A minibinder against the lipoprotein carrier LolA

The starting design was a helical minibinder of 64 residues, modelled with its second and third helices against LolA, the outer membrane lipoprotein carrier protein of a Gemmatimonadota bacterium. Every structure and outcome here was computed by a prediction model, and none came from the bench.

The target sequence: MTKMRHWIVWLILSQVSATPVKAQDIQAYDVLAGASLNYSNVDNFCAQFHQIIEVTLLNQARSGHGRMCQRQPDEFAMRFSEPAGDLVVVDGESVWTFYPSMDKQQVLKFSGLNSDGRFNFYKNLLTNPRDRFRAFHQGIEAIDSNRAHKILMEPKEDQGFRFAVVWIDIESELIIKIEVHDSNESIRTIMLTDIQLDAEIADDEFRFIPPAGARVIIR

The starting design: EEELFQRLKKDDSPNAKEAVFNFYRKYIYRLPLSFAKMFSGDKDFFKRIEDAIEETKEEIKALL

Predicted starting complex, target first:
Amino acid sequence: MTKMRHWIVWLILSQVSATPVKAQDIQAYDVLAGASLNYSNVDNFCAQFHQIIEVTLLNQARSGHGRMCQRQPDEFAMRFSEPAGDLVVVDGESVWTFYPSMDKQQVLKFSGLNSDGRFNFYKNLLTNPRDRFRAFHQGIEAIDSNRAHKILMEPKEDQGFRFAVVWIDIESELIIKIEVHDSNESIRTIMLTDIQLDAEIADDEFRFIPPAGARVIIR
Amino acid sequence: EEELFQRLKKDDSPNAKEAVFNFYRKYIYRLPLSFAKMFSGDKDFFKRIEDAIEETKEEIKALL
Repeated sequence: MTKMRHWIVWLILSQVSATPVKAQDIQAYDVLAGASLNYSNVDNFCAQFHQIIEVTLLNQARSGHGRMCQRQPDEFAMRFSEPAGDLVVVDGESVWTFYPSMDKQQVLKFSGLNSDGRFNFYKNLLTNPRDRFRAFHQGIEAIDSNRAHKILMEPKEDQGFRFAVVWIDIESELIIKIEVHDSNESIRTIMLTDIQLDAEIADDEFRFIPPAGARVIIR
Repeated sequence: EEELFQRLKKDDSPNAKEAVFNFYRKYIYRLPLSFAKMFSGDKDFFKRIEDAIEETKEEIKALL
């Protein structure tokens, strides 16, 4: 016995946007758009980086620093001075990770990445941000001698993290700090100093050769 | 899992040594995963790293 109740009801849904959030979104998206335009003219850059990783499960933090370089379309390198020798290198074909501070006998290699999804310092946050993130301007913050827009970014769809905070320098319109809150209760913060656009980059900056005797774990 | 890891680091048996190696590998995988989440929009890359972590966990269990 089929019960059929078909009601065609014209529902006028209240389209109440959260007004304070909407106003904050407009300012945040304007800042993100300015940074995106600024980066559209950057072929390569290098910077000094400082990183803090907080692992909430272990109630511990790890810090490090080194040099980060990037060159379009597909080359990225983070090379640590502390811990010395730790690295992430993207050579245009594979992602290499080597953390001798933890284990000198293992190298991780990841191949077959989608070219649009390879490592890039800024594209994941700055590409189509209105479609991909809810963005909230959190005010102006001093970072060293610079002033920056602080922007909270919540993914609209699963990006593998709960939210990110990005600091965009008011004058240069470059990202100088990113904080990513992982779904697994880890927090990674990277801060850049001495950003050099169109830097001189050594030919081997984006190359990695595994040390002799190390296991190469290919994924 | 922290107490197990510290106990295994003191054990000279071949299985314990390989388990310690796999514990380090599991922790090392978390770093590129965090980088990918920060700098990459490639969800297949996240999945590959997450799968590698789970496989490494099973390898540790098989040694114990």

The binder's second helix ran along the target's strands, from Glu18 near the target's Arg215 to Phe35, Met38 and Phe39 on a largely hydrophobic surface. Its third helix reached the target's Phe110 and Arg219. Each mutant was built on the working design, meaning the best so far, and compared with it.

We began with K37Y+D42V. The binder's Lys37 formed a salt bridge with the target's Asp182 and hydrogen bonds involving Asn124 and Gly160, while the binder's Asp42, in a loop, rested on the target's Gly117. This mutant was predicted to bind far more weakly than the working design. No reliable pose emerged. Tyrosine cannot supply lysine's charge, and valine may suit the loop poorly, but either could have been responsible.

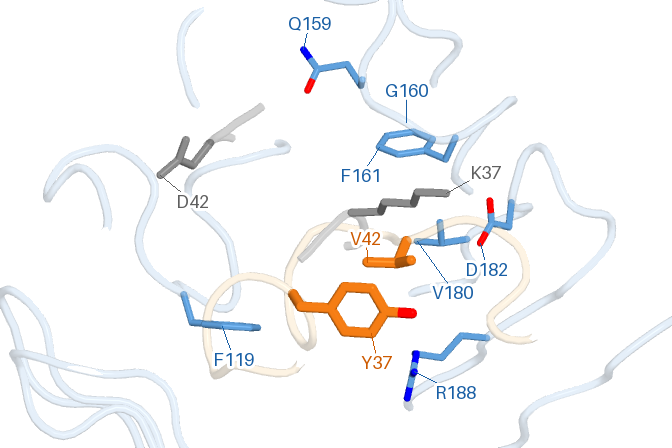
K37Y+D42V laid onto the earlier pose, with old side chains gray, new ones orange and target residues, including Gly160 and Asp182, blue. Only one of the repeated predictions is pictured each time, with dashes for its possible hydrogen bonds; the description keeps to bonds found in a majority of the models.

Next came A52E+E55K, in the third helix. Both original residues met the target's Arg219, Ala52 by packing and Glu55 through a salt bridge. Judged against the working design, the pair greatly diminished predicted binding. The model could not place the binder with confidence. Lysine may have been repelled by the arginine, or glutamate may have crowded a spot that suited alanine.

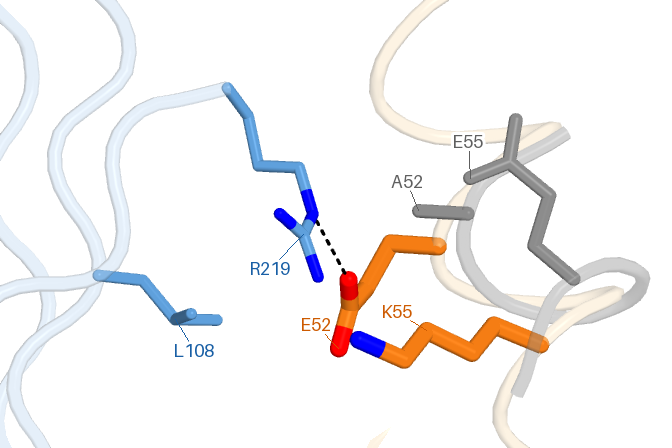
A52E+E55K with the target's Leu108 and Arg219.

F45L changed a ring in the same helix that lay against the target's Val95, Phe110, Leu113 and Phe119. Following this substitution, the binder was predicted to hold the target more strongly, and the mutant became the working design. Leu45 kept only Phe110 and Leu113. Elsewhere, the binder's Ser40 took up a contact with the target's Phe119 as Phe35 lost it, and the binder's Ile28 and Met38 gained contacts with the target's Gln106 and Asn124. Perhaps a smaller hydrophobic side chain let its neighbors settle more comfortably.

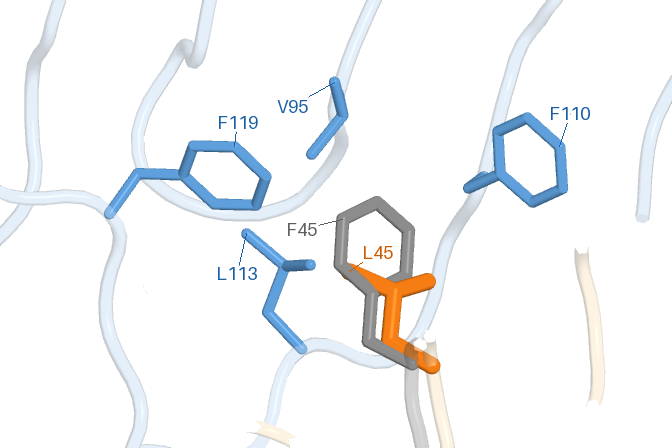
F45L among the target's Val95, Phe110, Leu113 and Phe119.

In Y27K+K37M, the binder gave up a tyrosine that grazed the target's Met102, along with the lysine paired with the target's Asp182. The target was expected to find this mutant a far looser partner. Its placement was uncertain. Methionine has roughly lysine's reach without its charge, and both mutants that had neutralized position 37 fared badly. That cast suspicion on the lost charge, although each carried a second substitution.

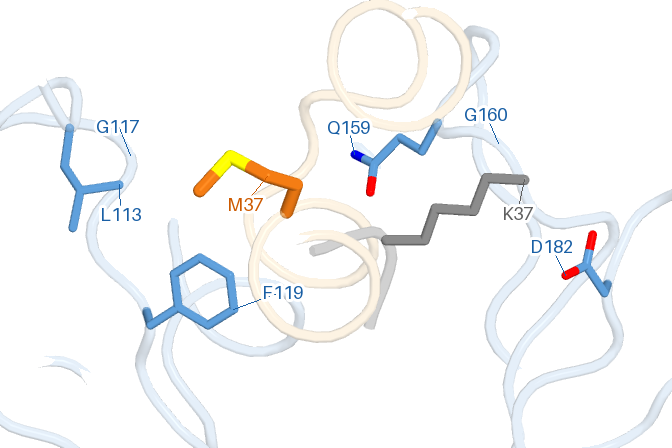
K37M laid onto the earlier pose, near the target's Gln159, Gly160 and Asp182.

F35I+F39R addressed the hydrophobic end of the second helix. Phe35 sat on the target's Met78 and Val88, and Phe39 on its Phe76, Phe121 and Ile190, with a backbone hydrogen bond to its Asn120. In predicted binding, the mutant was severely impaired. It had no dependable pose. Putting arginine among nonpolar groups is usually costly, and isoleucine is shorter than phenylalanine and branches close to the backbone, so both changes could have spoiled the fit.

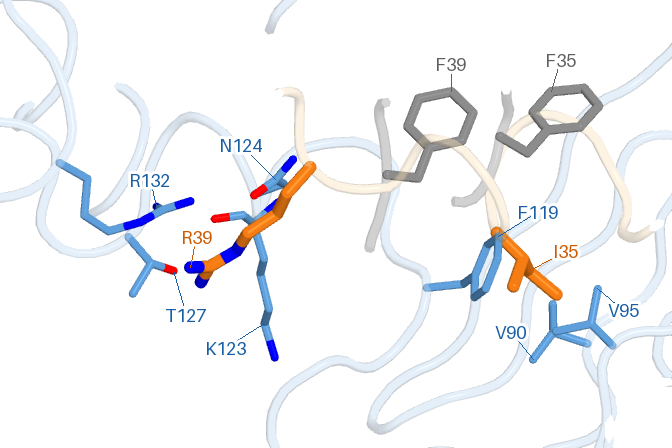
F35I+F39R laid onto the earlier pose, with target residues including Val95, Phe119 and Asn124.

Further back along that helix was Y24L+R25Q. Tyr24 leaned on the target's Met102 and Asp103, and Arg25 on its Gln106, Leu108 and Ile217. Set beside the working design, this mutant was a much weaker binder in the prediction. The pose shifted, leaving Leu24 without a consistent partner and Gln25 against Met102. The binder's Glu18 lost its salt bridge, and its Phe21 lost contacts with the target's Gln105 and Gln106. One or both original side chains apparently helped hold this end in position.

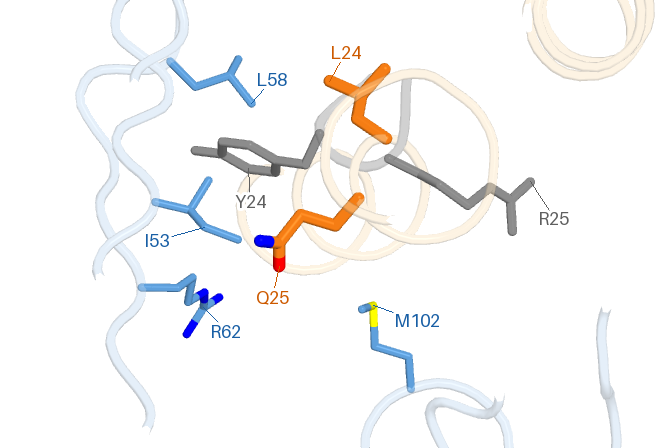
Y24L+R25Q with the old binder laid onto the new pose, near the target's Ile53, Leu58, Arg62 and Met102.

L8A+P32E combined two quite different sites. Leu8, in the first helix, had no lasting contact with the target, while Pro32, within the second, touched the target's Phe110. Together the substitutions conferred greatly improved predicted binding, and both were carried into the working design. Ala8 stayed off the interface, whereas Glu32 kept Phe110 and hydrogen bonded to the target's Thr97. The binder's Phe35 now reached the target's Phe76 and Phe119, and the backbone of its Leu31 bonded to the target's Arg188, though the contacts gained earlier by Ile28 and Met38 disappeared. Proline strains a helix, so the replacement may have improved the seating, but an indirect contribution from Ala8 could not be excluded.

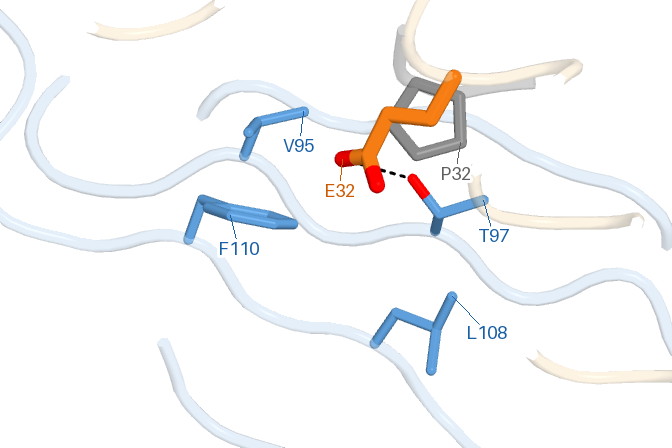
P32E with the target's Val95, Thr97, Leu108 and Phe110.

Y27R replaced the tyrosine that now lay against the target's Met102. Afterwards the binder was predicted to bind about as strongly as before, so the working design stood. Arg27 kept that contact, probably through the hydrocarbon part of its chain. The salt bridge from the binder's Lys37 to the target's Asp182 dropped out with no evident cost, a warning against making too much of that one pairing.

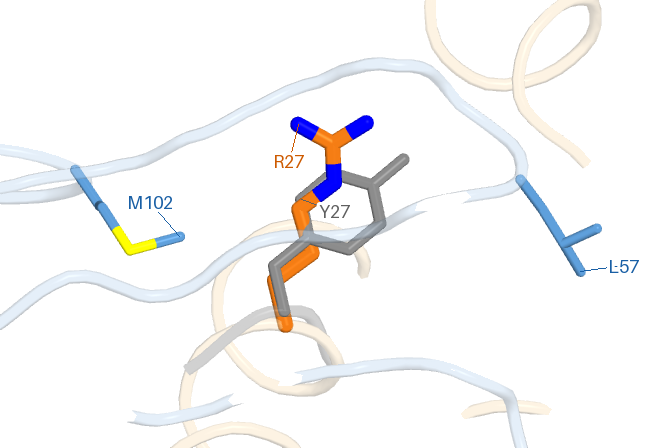
Y27R beside the target's Leu57 and Met102.

E32Q exchanged an acid for its amide, at the residue contacting the target's Thr97 and Phe110. With this substitution, the model made the binder a far looser partner. It found no convincing pose. Glutamine is close to glutamate in size and can also hydrogen bond, so the contacts offered no clear explanation. Evidently, simply avoiding proline was not enough.

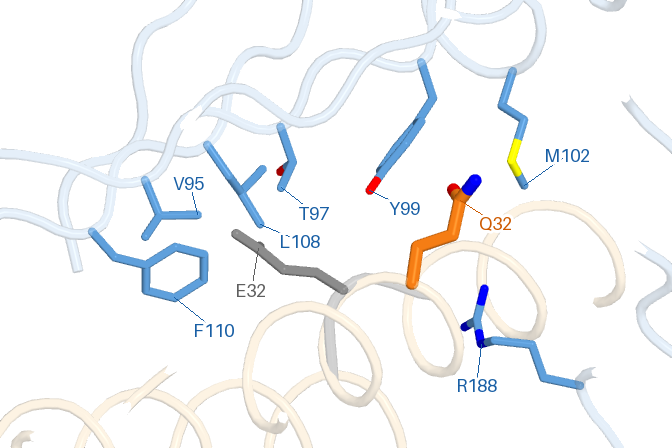
E32Q with target residues including Thr97, Phe110 and Arg188.

K37R returned to the lysine that met the target's Asn124, Gly160 and Asp182. Predicted binding was essentially unchanged, and lysine was retained. Arg37 preserved the salt bridge, the packing on Gly160 and the backbone hydrogen bond to Asn124, losing only the hydrogen bond to Gly160. Taken with the tyrosine and methionine mutants, this suggested a preference for a long, positive side chain beside the target's aspartate.

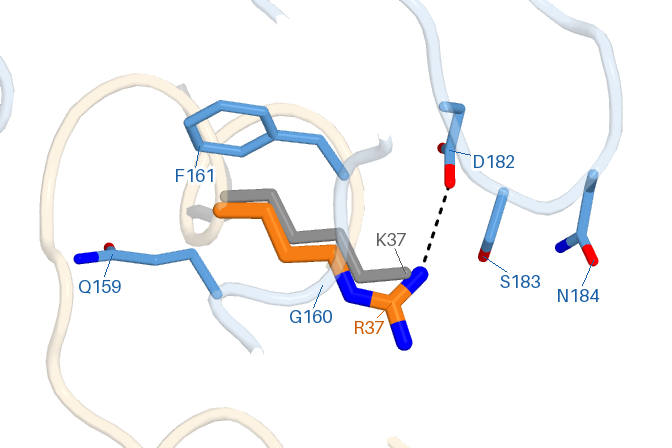
K37R near the target's Gln159, Gly160 and Asp182.

F21D+Y29R put charges in place of aromatic rings. Phe21 covered the target's Gln105, Gln106, Arg215 and Ile217, and Tyr29 its Leu108 and Phe110. Compared with the working design, the mutant was predicted to bind much less tightly. No trustworthy arrangement was found. The likely cost was the loss of broad nonpolar packing over the target's strands, though the share of each substitution was unknown.

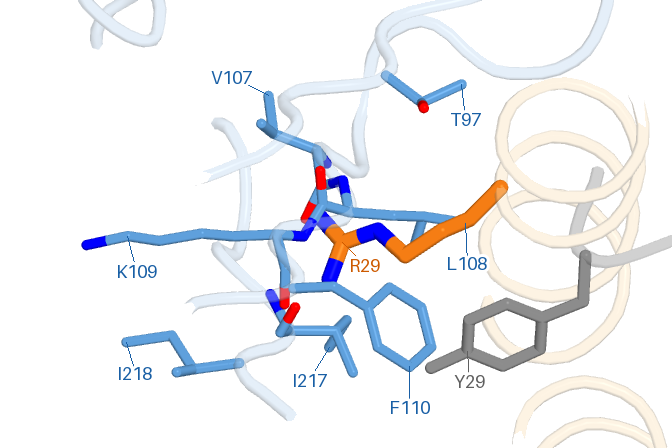
Y29R laid onto the earlier pose, near the target's Leu108, Phe110 and Ile217.

E32L placed a hydrophobic residue where glutamate had bonded to the target's Thr97 and touched its Phe110. It made no appreciable difference to computed binding, and glutamate stayed. Leu32 packed against both residues without the hydrogen bond, so neither that bond nor a negative charge was required. Leucine may have compensated through nonpolar contact, but why glutamine did so much worse than either remained unexplained.

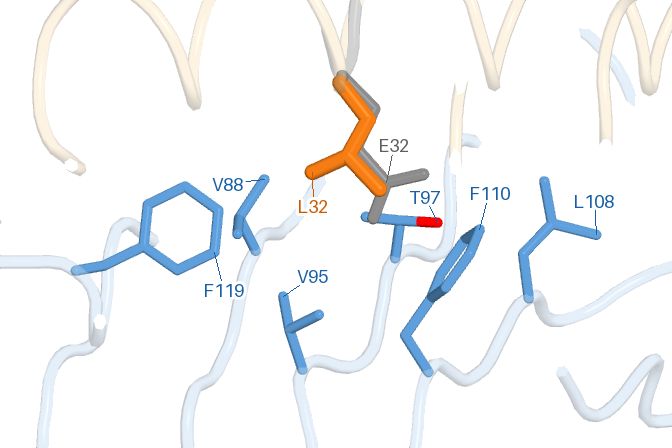
E32L with target residues including Val95, Thr97 and Phe110.

R25Q was then made alone, at the arginine lying across the target's Gln106, Leu108 and Ile217. The binder's predicted hold remained about the same, and the substitution was not kept. Gln25 preserved the packing and hydrogen bonded to the target's Gln106 and Arg219. The binder's Tyr29 also bonded to Arg219, while its Leu45 slipped from the target's Leu113. This pointed to Y24L as the likelier problem in the earlier pair, although the background had since changed.

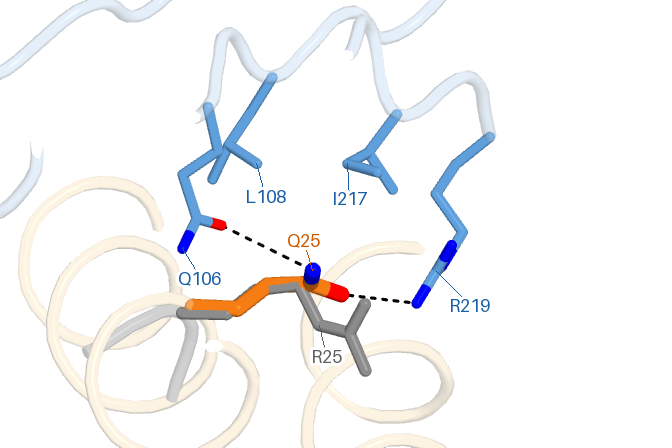
R25Q with the target's Gln106, Leu108, Ile217 and Arg219.

F46L trimmed a third-helix ring that only brushed the target's Gln159 and Gly160. The target was expected to find this an equivalent partner, and the working design was left alone. Leu46 still skimmed Gln159. The binder's Lys43 lost its hydrogen bond to the target's Asp158, and Leu45 again left Leu113. The ring seemed too peripheral to contribute much.

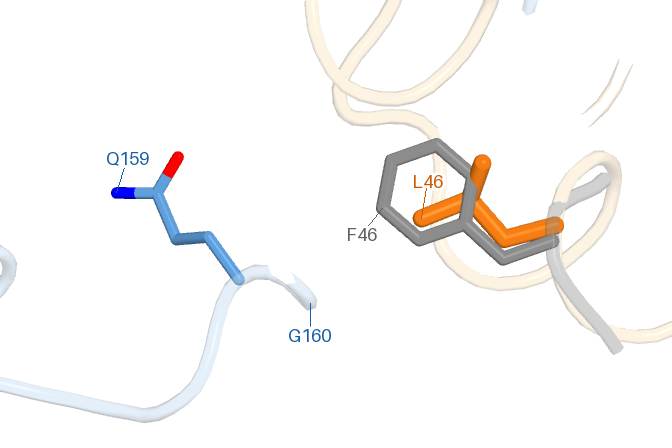
F46L beside the target's Gln159 and Gly160.

R25K tried another basic residue over the target's Gln106, Leu108 and Ile217. Modelled binding was about level with the working design, which kept its arginine. Lys25 retained Leu108 and Ile217, and the binder's Ile28 picked up Gln106. Since arginine, glutamine and lysine all served, packing along the side chain probably mattered more than the group at its tip.

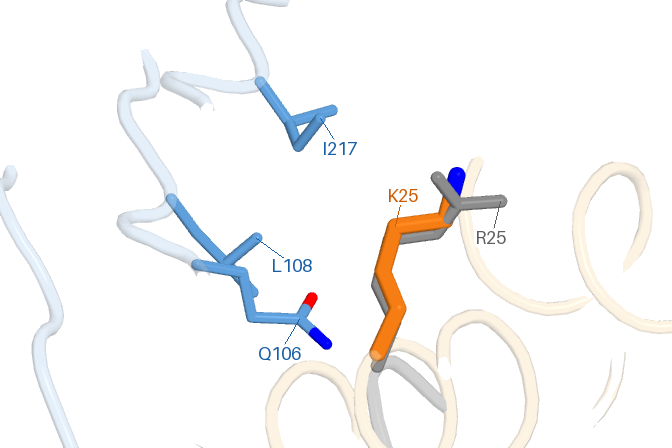
R25K with the target's Gln106, Leu108 and Ile217.

E18R reversed the charge of the glutamate paired with the target's Arg215. Mutant and working design were predicted to bind about equally, so it was not adopted. Arg18 made no persistent contact. At the rim of an interface, water competes with salt bridges and a long side chain can turn away, which may explain the tolerance.

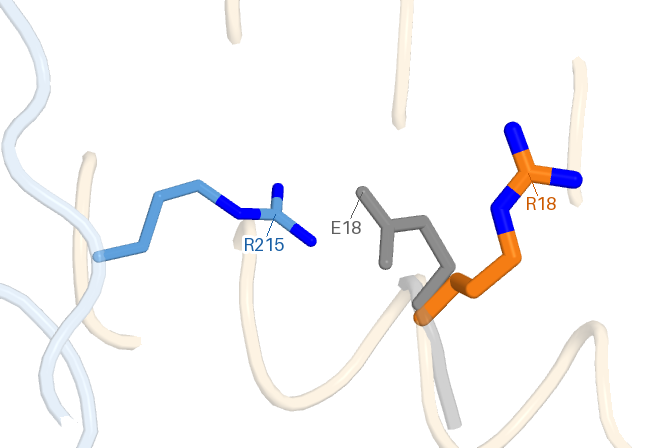
E18R and the target's Arg215.

Y27L put an aliphatic side chain in place of the tyrosine on the target's Met102. It conferred no clear change in predicted binding, and tyrosine remained. Leu27 held the contact, the binder's Leu31 joined it on Met102, and its Ala52 lost touch with the target's Arg219. As with arginine, a stretch of hydrocarbon appeared sufficient here.

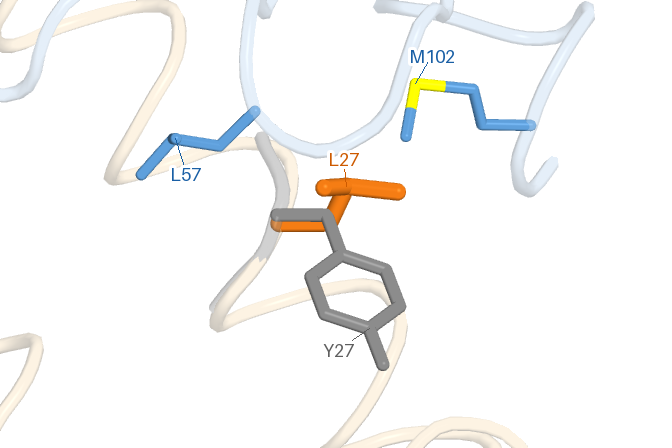
Y27L beside the target's Leu57 and Met102.

The best design overall was therefore L8A+P32E+F45L, which had a confidently modelled interface and was predicted to bind far better than the start.

Its sequence: EEELFQRAKKDDSPNAKEAVFNFYRKYIYRLELSFAKMFSGDKDLFKRIEDAIEETKEEIKALL

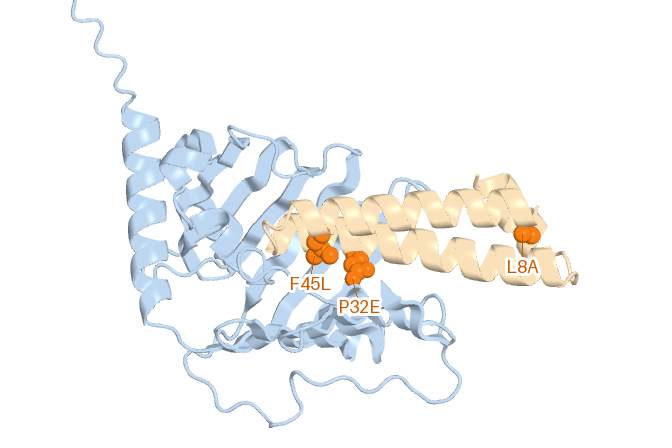
The whole final complex, with the target pale blue, the binder pale orange and the side chains that differ from the start as orange spheres.

So what did this target want? The predictions favored a binder with extensive nonpolar packing along its second helix. That meant Phe21, Tyr24 and Tyr29 over the target's Gln106, Met102 and Phe110, and Phe35 and Phe39 around the target's Phe76. Support for those rings came from paired substitutions, and their neighbors Ile28, Leu31 and Met38 were never varied. The predictions also favored leucine over phenylalanine at binder position 45, glutamate or leucine at 32 alongside Ala8, and lysine or arginine at 37. In the third helix, they favored keeping Ala52 and Glu55 together against the target's Arg219.

Binder positions 18, 25, 27 and 46 tolerated the single substitutions tried, without predicted gain. The changes to avoid, on these predictions, were glutamine at 32 and the paired substitutions that put charges in place of the packed rings at 21, 29 and 39, removed Tyr24, neutralized position 37 or reversed the charge at 55.